The target is barley non-specific lipid-transfer protein 1, a small, disulfide-rich helical protein. The site for this antibody Fv covers neighbouring helices, an adjoining loop and part of the C-terminal tail.

Target sequence: LNCGQVDSKMKPCLTYVQGGPGPSGECCNGVRDLHNQAQSSGDRQTVCNCLKGIARGIHNLNLNNAASIPSKCNVNVPYTISPDIDCSRIY

Starting Fv: VH: QVQLVQSGAEVKKPGASVKVSCKASGYDFYYHDMHWVRQAPGQGLEWMGYIMIFFDTANYHQNFKDRVTMTRDTSISTAYMELSRLRSDDTAVYYCARMQLSGPYRSGLDPWGQGTTVTVSS VL: DIVMSQSPSSLSASVGDRVTITCKSSQSIYNSQYGYNDLAWYQQKPGKSPKLLIYWASNRESGVPDRFSGSGSGTDFTLTISSLQPEDFATYYCQQDYRLSTFGQGTKLEIK

Structure prediction before any mutation:
């Protein structure tokens, strides 16, 4: 996994994380696909760091919407999606 | 040694297009928005728009929305701004500028490219 | 657009003077989610690219002399130069990046 792959899966979430309606089915599919593809602790740390980078780069990020994606999509993500993620503790 | 190096000066006729390049080095190009700002002779700074590099998604100021296209090529760490249907009042210096982060948050435009002079005359 | 209004449009001052430039936004640019004002100040010398001085209204960029300071919140912002130096001759711009960025019209500072 690399951040280009993470980015392509998360792009459908852009409207939602900027405060729009959702998350869409495509956004949730993307999160689920990343979750399923991240089979090692190294993969999960990579996804975490990629999501952190994306969250830092989004203009007008809605923190509540970003943080809600895992629960609304019923995907177990072991951290809060935010510009502040501590990816060093992901196993 | 974060740098933005822009393409050279252009002289164009009304109705033509111009494409300015901005090559980035010294930082992770993928995770910083690139802004474009122009300055007509003797005038102030006019924001044109930005491109979110990782999503290849641009947002344009309304004054340019129907004439500007912002793109990027991540394989060569280069952003582009293309302005079409040029008019004489598009004569300006065009800058690219990186959105810097301080810690996890956007801070300000730093650095700026050296500027590209575009002259539109018949 | 959020309109950024700078005052004055130009001024002249002597070396050693304290100089104040103001910037008003047409609406609040305080981001309550992150706890900062989305306001930056830039210096531009003739023939040169702008240089970032201050971000988040009051944070001095690395390498910027401590005679430059920023203050304000919400809609009213100030750039202060506490003891003007000859190299401070420039045009100064404020910028909001709370919503699709806009610049103030600039303040030209001339040294007497």
């Amino acid at each position: 996994l690399n951040c280009g792959q993470v980015d392509s899966k998360m792009k459908p979430c852009l409207t939602y994380v900027q405060g729009g309606p959702g998350p869409s089915g495509e956004c949730c599919n993307g999160v689920r696909d990343l979750h399923n593809q991240a089979q090692s602790s190294g993969d999960r740390q990579t996804v975490c760091n990629c999501l952190k980078g994306i969250a830092r780069g989004i203009h007008n990020l809605n923190l509540n919407n970003a943080a809600s994606i895992p629960s609304k999509c019923n995907v177990n993500v072991p951290y809060t999606i935010s510009p502040d993620i501590d990816c060093s503790r992901i196993y | 040694q974060v740098q933005l190096v822009q393409s050279g000066a252009e002289v164009k006729k009304p109705g033509a297009s111009v494409k300015v390049s901005c090559k980035a080095s010294g930082y992770d190009f993928y995770y910083h928005d690139m802004h474009w700002v122009r300055q007509a002779p003797g005038q102030g700074l006019e924001w044109m728009g930005y491109i979110m590099i990782f999503f290849d998604t641009a947002n344009y100021h309304q004054n340019f929305k129907d004439r500007v296209t912002m793109t990027r090529d991540t394989s060569i760490s280069t952003a582009y701004m293309e302005l079409s249907r040029l008019r004489s009042d598009d004569t300006a210096v065009y800058y690219c500028a990186r959105m810097q982060l301080s810690g996890p948050y956007r801070s300000g435009l730093d650095p700026w490219g050296q500027g590209t002079t575009v002259t539109v005359s018949s | 657009d959020i309109v950024m209004s700078q005052s004055p449009s130009s001024l002249s001052a002597s070396v050693g003077d304290r100089v104040t430039i103001t910037c008003k936004s047409s609406q609040s640019i305080y981001n309550s989610q992150y706890g900062y004002n989305d306001l930056a100040w830039y210096q531009q010398k003739p023939g040169k690219s702008p240089k970032l001085l201050i971000y988040w209204a009051s944070n001095r960029e690395s390498g910027v002399p401590d005679r430059f300071s920023g203050s304000g919140s919400g809609t009213d912002f100030t750039l202060t130069i506490s003891s003007l130096q000859p190299e401070d001759f420039a045009t100064y711009y404020c910028q909001q990046d709370y919503r699709l960025s806009t610049f103030g019209q600039g303040t030209k500072l001339e040294i007497k």

All structures and effects below are computed predictions, plausible but untested by experiment. Numbering is sequential along each chain, and antibody residues are labelled VH or VL.

The first mutant changes VH proline 104 to glycine and VH arginine 106 to glutamine, and is predicted to bind far better than the start, which has no reliably modelled binding mode. In CDR-H3, Gln106 now hydrogen-bonds to the target's Gly57 backbone and to His59, which it also rests against, while VH Gly104 only grazes target Arg56. The contacts point to the glutamine, though the substitutions are not tested separately. Both carry forward as the best design so far.

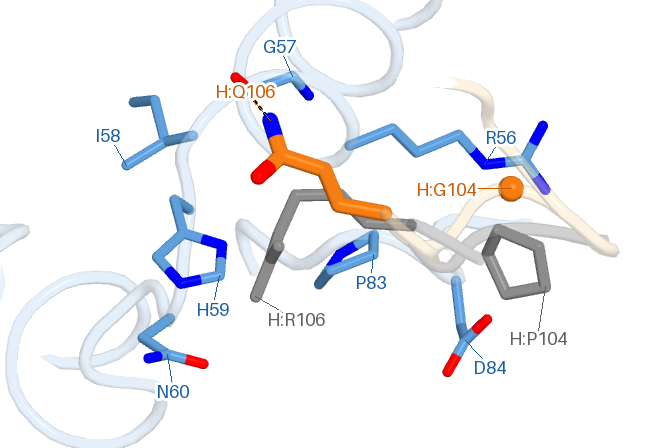
VH proline 104 to glycine and arginine 106 to glutamine near target Arg56 through Asn60, Pro83 and Asp84, with old side chains gray, new ones orange and target residues blue. Here and below, any dashes link polar atoms that lie close in one sampled model; only those that persist from model to model count as bonds in the text.

Changing VH glycine 104 to arginine along with VL aspartate 97 to histidine is predicted to be strongly deleterious. VL Asp97, in CDR-L3, lies against target His59 and hydrogen-bonds to it through its own backbone, whereas the mutant cannot be placed with confidence. An arginine near target Arg56 could be repelled, but either substitution may be responsible.

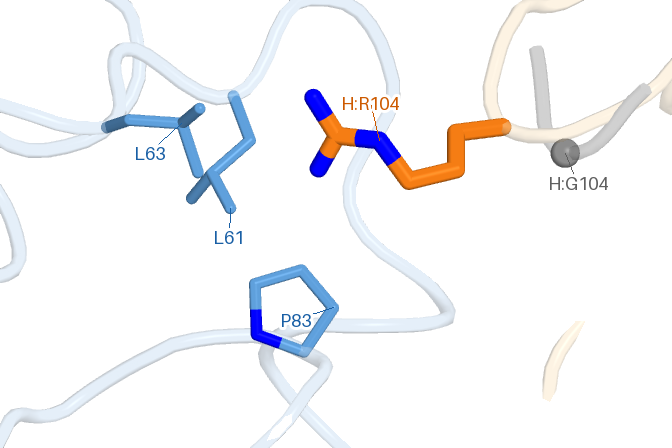
VH glycine 104 to arginine, with the old binder overlaid on the new pose, near target Leu61, Leu63 and Pro83.

With VH tyrosine 30 to arginine and VL glutamine 33 to asparagine, the Fv is predicted to bind far worse. VH Tyr30, in CDR-H1, packs against and hydrogen-bonds to target Asp7; arginine merely brushes Cys3 and Gly4. In CDR-L1, the shorter asparagine keeps the hydrogen bonds to the target's Leu61 and Leu63 backbone but loses contact with Asn62. VH Phe54 also slips off target Gly57 and Ile58, so the damage may have several sources.

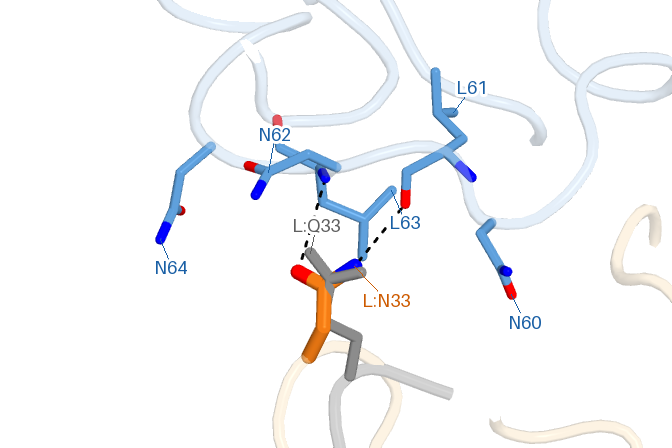
VL glutamine 33 to asparagine beside target Asn60 through Asn64.

VH phenylalanine 54 to asparagine, in CDR-H2, is predicted to be harmful. The ring covers target Ile54, Gly57 and Ile58, while asparagine just reaches Asp7, and VH Tyr31, Met52 and Phe55 each lose some packing. A small polar amide is probably a poor cover for this hydrophobic patch.

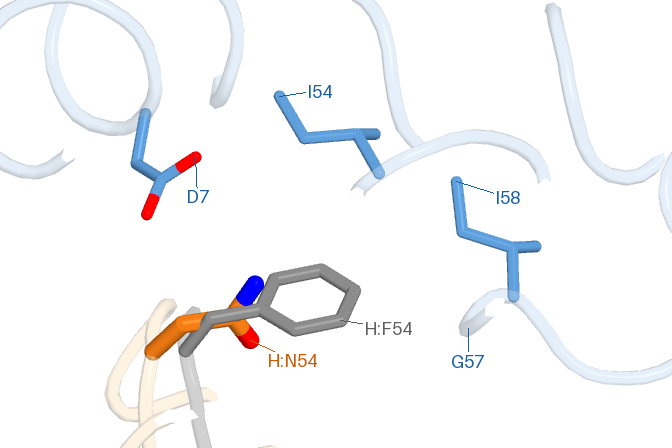
VH phenylalanine 54 to asparagine with target Asp7, Ile54, Gly57 and Ile58.

The next mutant pairs VH phenylalanine 55 to glutamine with VL asparagine 31 to serine, and is predicted to bind worse. VH Phe55 nestles among target Asp7, Met10, Lys11, Leu14 and Ile54; glutamine retains only the Leu14 contact and a backbone hydrogen bond to Lys11. The serine, meanwhile, gives up VL Asn31's hydrogen bond to target Asn60. Either loss could outweigh the contacts gained around target His59.

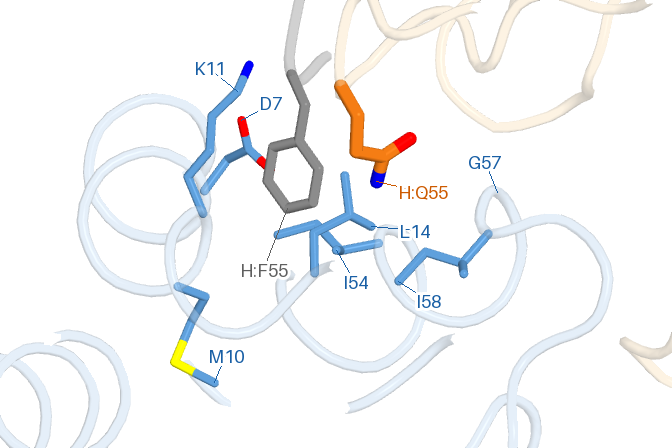
VH phenylalanine 55 to glutamine among target Asp7, Met10, Lys11, Leu14 and Ile54.

For VH phenylalanine 54 to histidine, the effect is predicted to be deleterious. Histidine settles against target Asp7 and leaves Ile54, Gly57 and Ile58, and new contacts elsewhere do not compensate. Taken with the asparagine mutant, this suggests that the position needs hydrophobicity, which a polar ring supplies poorly.

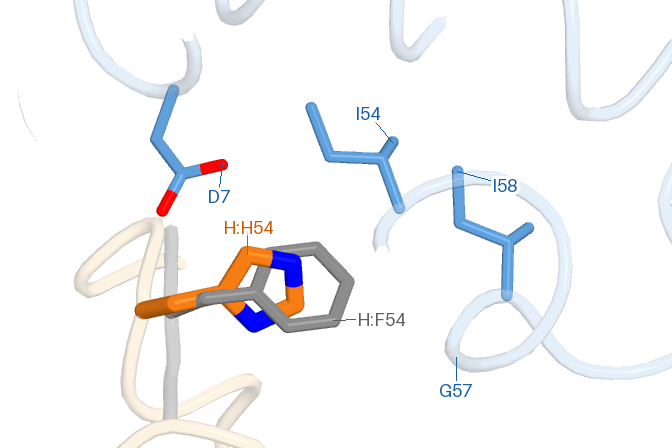
VH phenylalanine 54 to histidine with target Asp7, Ile54, Gly57 and Ile58.

A mutant carrying VL asparagine 31 to threonine is predicted to bind worse. The hydrogen bond to target Asn60 fades to a glancing contact, and VL Gln33 stops packing against target Asn62. Neither threonine nor serine keeps that bond, perhaps because their hydroxyls lack the amide's reach.

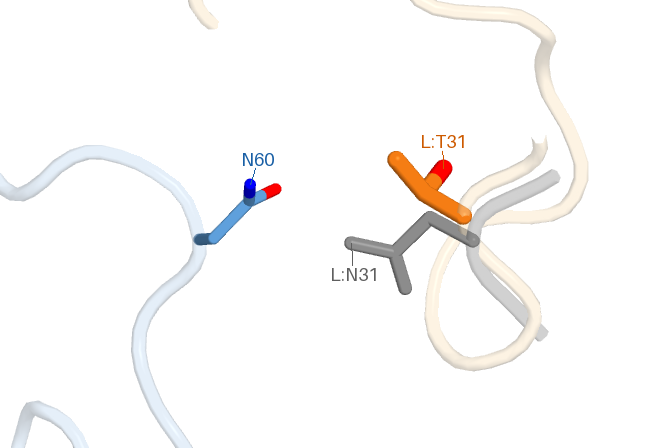
VL asparagine 31 to threonine next to target Asn60.

Together, VH tyrosine 105 to asparagine and VL glutamine 33 to valine are predicted to be very harmful. In the best design so far, VH Tyr105 rests on target Pro83 and hydrogen-bonds to Asp84, while VL Gln33 bonds to the target's Leu61 and Leu63 backbone. Asparagine lacks the ring and valine's side chain cannot hydrogen-bond, but the mutant's placement is too uncertain to apportion blame.

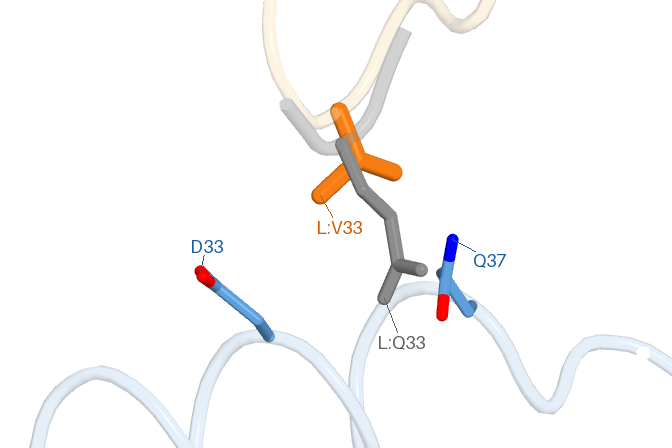
VL glutamine 33 to valine, with the old binder overlaid on the new pose, near target Asp33 and Gln37.

Combining VH glutamine 106 to serine with VL glutamine 33 to threonine gives a mutant predicted to bind far worse, with no dependable binding mode. Both glutamines reach target backbone, at Gly57 from VH and at Leu61 and Leu63 from VL. The replacements are polar but plausibly too short, although their individual effects are unknown.

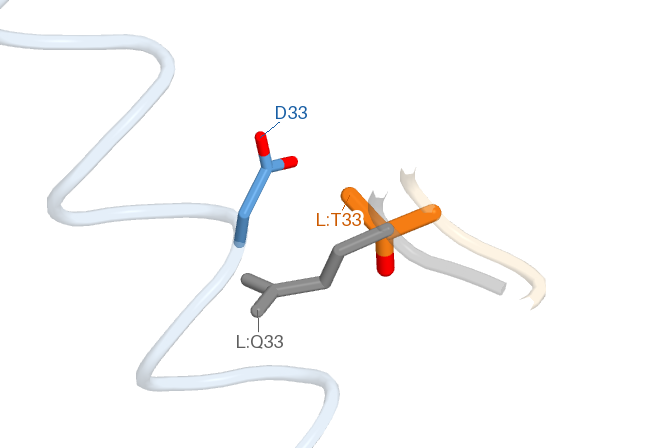
VL glutamine 33 to threonine, with the old binder overlaid on the new pose, near target Asp33.

VH tyrosine 30 to histidine plus VH glycine 104 to tryptophan is predicted to be highly deleterious. Histidine may not reproduce the tyrosine's hold on target Asp7, and tryptophan may crowd the region around target Arg56. These remain guesses, since the modelled complex is unreliable.

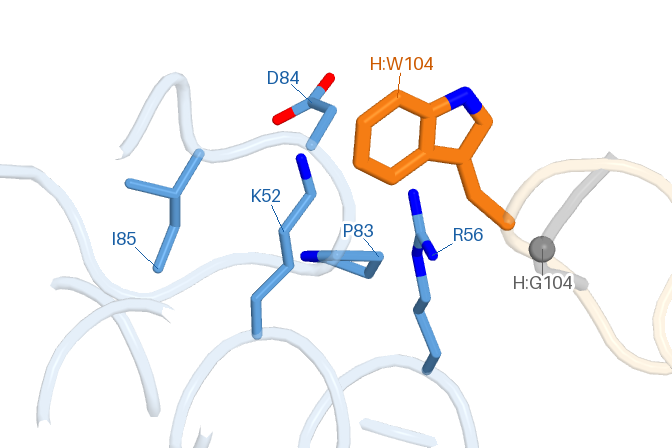
VH glycine 104 to tryptophan with target Lys52, Arg56, Pro83, Asp84 and Ile85.

After VH tyrosine 31 to asparagine, the Fv is predicted to bind much worse. The CDR-H1 tyrosine lies on target Gly53, and without it no convincing arrangement emerges. Glycine leaves a flat stretch of helix exposed, which a broad ring probably covers better than a small amide.

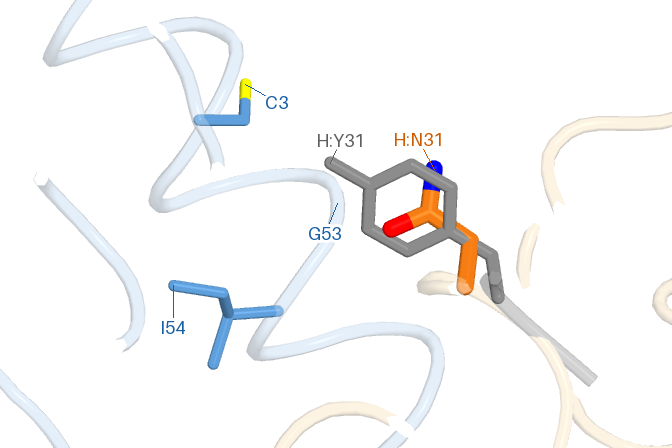
VH tyrosine 31 to asparagine near target Cys3, Gly53 and Ile54.

VH methionine 52 to serine is predicted to be severely harmful. This CDR-H2 methionine spans target Leu14 and Ile58, while the serine mutant has no well-defined position on the target. Serine is likely too small and polar to bridge those aliphatic side chains.

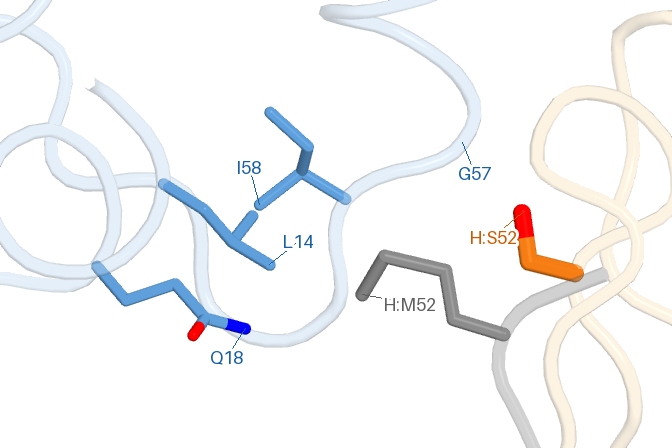
VH methionine 52 to serine with target Leu14, Gln18, Gly57 and Ile58.

In CDR-L1, VL tyrosine 34 to glutamate is predicted to be strongly deleterious. The tyrosine sits against target Asn60 and Leu63 and hydrogen-bonds to the Leu61 backbone. The mutant's contacts cannot be trusted, but glutamate would remove both the ring and a hydrogen-bond donor, and put a charge beside a leucine.

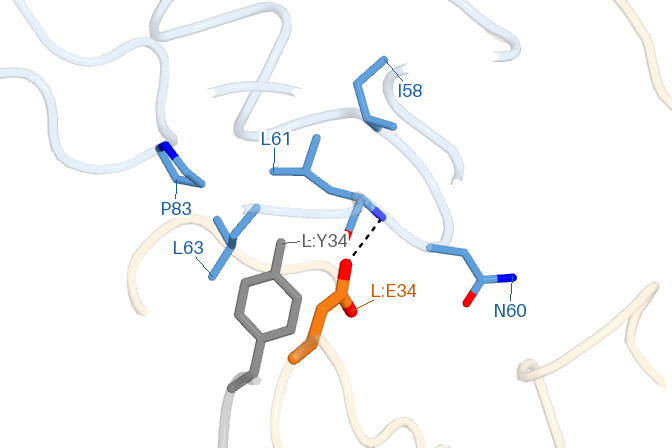
VL tyrosine 34 to glutamate with target Ile58, Asn60, Leu61, Leu63 and Pro83.

The mutant with VH methionine 52 to phenylalanine and VH tyrosine 105 to glycine is predicted to bind far worse, and docks only uncertainly. A rigid ring may not fit where flexible methionine meets target Leu14 and Ile58, and glycine has no side chain to offer target Pro83 and Asp84. Either could explain the result.

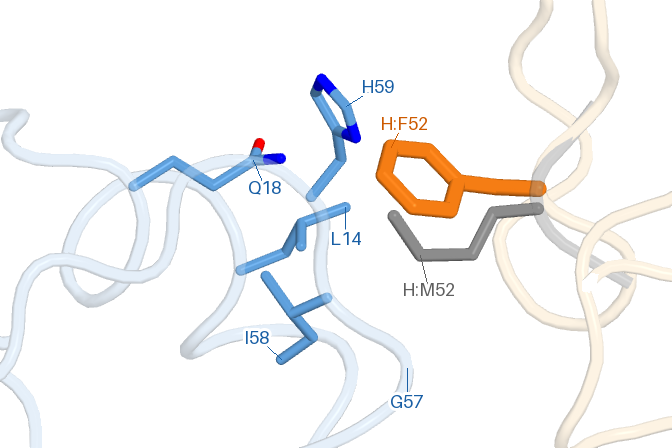
VH methionine 52 to phenylalanine with target Leu14, Gln18, Gly57, Ile58 and His59.

In CDR-H1, VH aspartate 33 to proline is predicted to be strongly beneficial. Aspartate hardly meets target Gly57, whereas proline packs against it. VH Gln106 also gains a hydrogen bond to the target's Arg56 backbone, while losing its packing on His59. A nonpolar ring probably suits this surface better than a carboxylate that must shed water, and it may stiffen the loop. This becomes the best design so far.

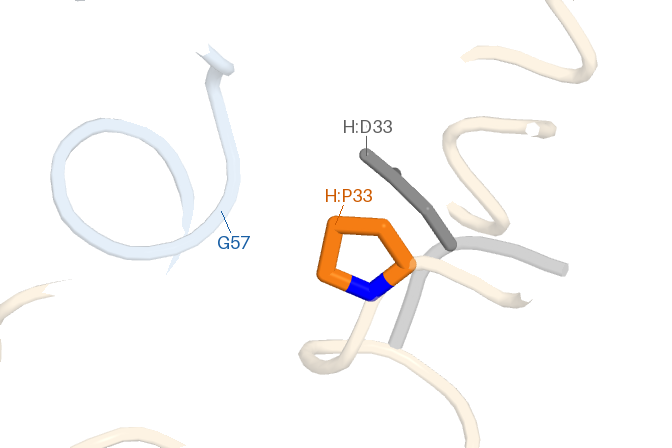
VH aspartate 33 to proline beside target Gly57.

On that background, VH methionine 52 to isoleucine is predicted to be neutral. Isoleucine contacts the same target residues, Leu14 and Ile58, so another aliphatic side chain of similar size seems sufficient. Nearby changes appear to balance: VH His35 gains a hydrogen bond to target His59, for example, while VH Leu101 leaves target Arg56. Methionine stays.

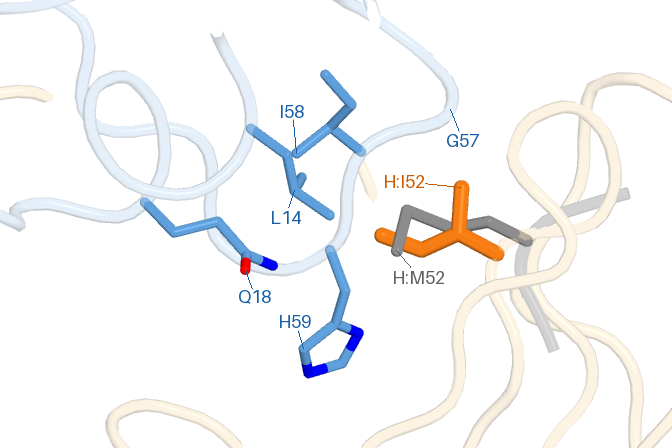
VH methionine 52 to isoleucine with target Leu14, Gln18, Gly57, Ile58 and His59.

Changing VH glycine 104 to proline is predicted to be slightly helpful. Glycine only skims target Arg56 and Pro83, while proline packs against Pro83 and Asp84. VH Tyr50 gains a hydrogen bond to target Gln18, and VH Gln106 swaps the target's Gly57 backbone for that of Ile58. VH Tyr105 loses its hold on target Asp84, which may limit the gain. The substitution is kept, and because it restores the starting residue, it suggests that VH Gln106 drives the first mutant's improvement.

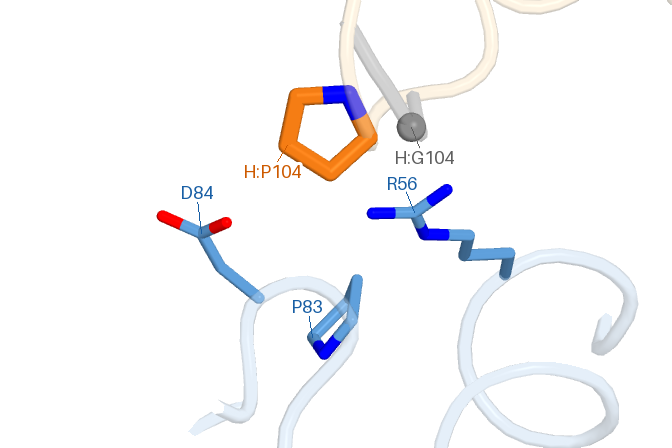
VH glycine 104 to proline with target Arg56, Pro83 and Asp84.

This last mutant is the best overall. It differs from the start only by VH aspartate 33 to proline and VH arginine 106 to glutamine, yet is predicted to bind far better, with a confidently modelled interface.

Final Fv: VH: QVQLVQSGAEVKKPGASVKVSCKASGYDFYYHPMHWVRQAPGQGLEWMGYIMIFFDTANYHQNFKDRVTMTRDTSISTAYMELSRLRSDDTAVYYCARMQLSGPYQSGLDPWGQGTTVTVSS VL: DIVMSQSPSSLSASVGDRVTITCKSSQSIYNSQYGYNDLAWYQQKPGKSPKLLIYWASNRESGVPDRFSGSGSGTDFTLTISSLQPEDFATYYCQQDYRLSTFGQGTKLEIK

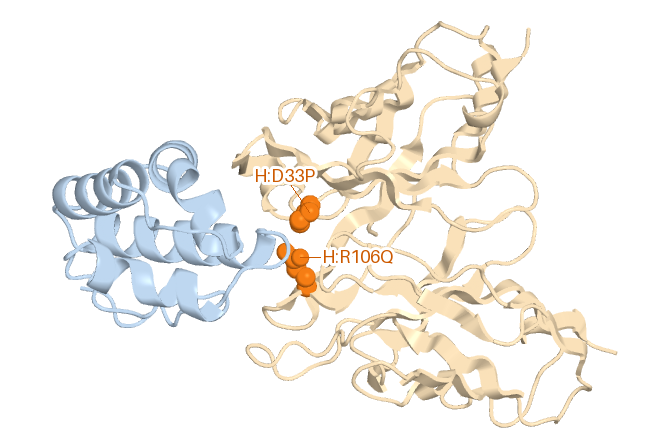
The whole final complex, with the target pale blue, the binder pale orange and side chains that differ from the start as orange spheres.

Against this target, the predictions favor hydrophobic cover for the helices: phenylalanines at VH 54 and 55, methionine or isoleucine at VH 52, and VH Tyr31 and Pro33 over target Gly53 and Gly57. Along the target's Arg56 to Asn64 stretch, they favor hydrogen-bonding side chains with enough reach, namely VH Gln106 and VL Asn31, Gln33 and Tyr34. VH Tyr30 at target Asp7, VL Asp97 at target His59 and VH Tyr105 at target Pro83 also look worth keeping, although they, like VH Phe55 and both glutamines, are only changed in pairs. At VH 104, proline has a slight edge over glycine, and both mutants with bulky residues there fare poorly. The main things the predictions disfavor are polar or charged replacements on the hydrophobic face, loss of interface tyrosines, and shortening the side chains that reach the target's backbone.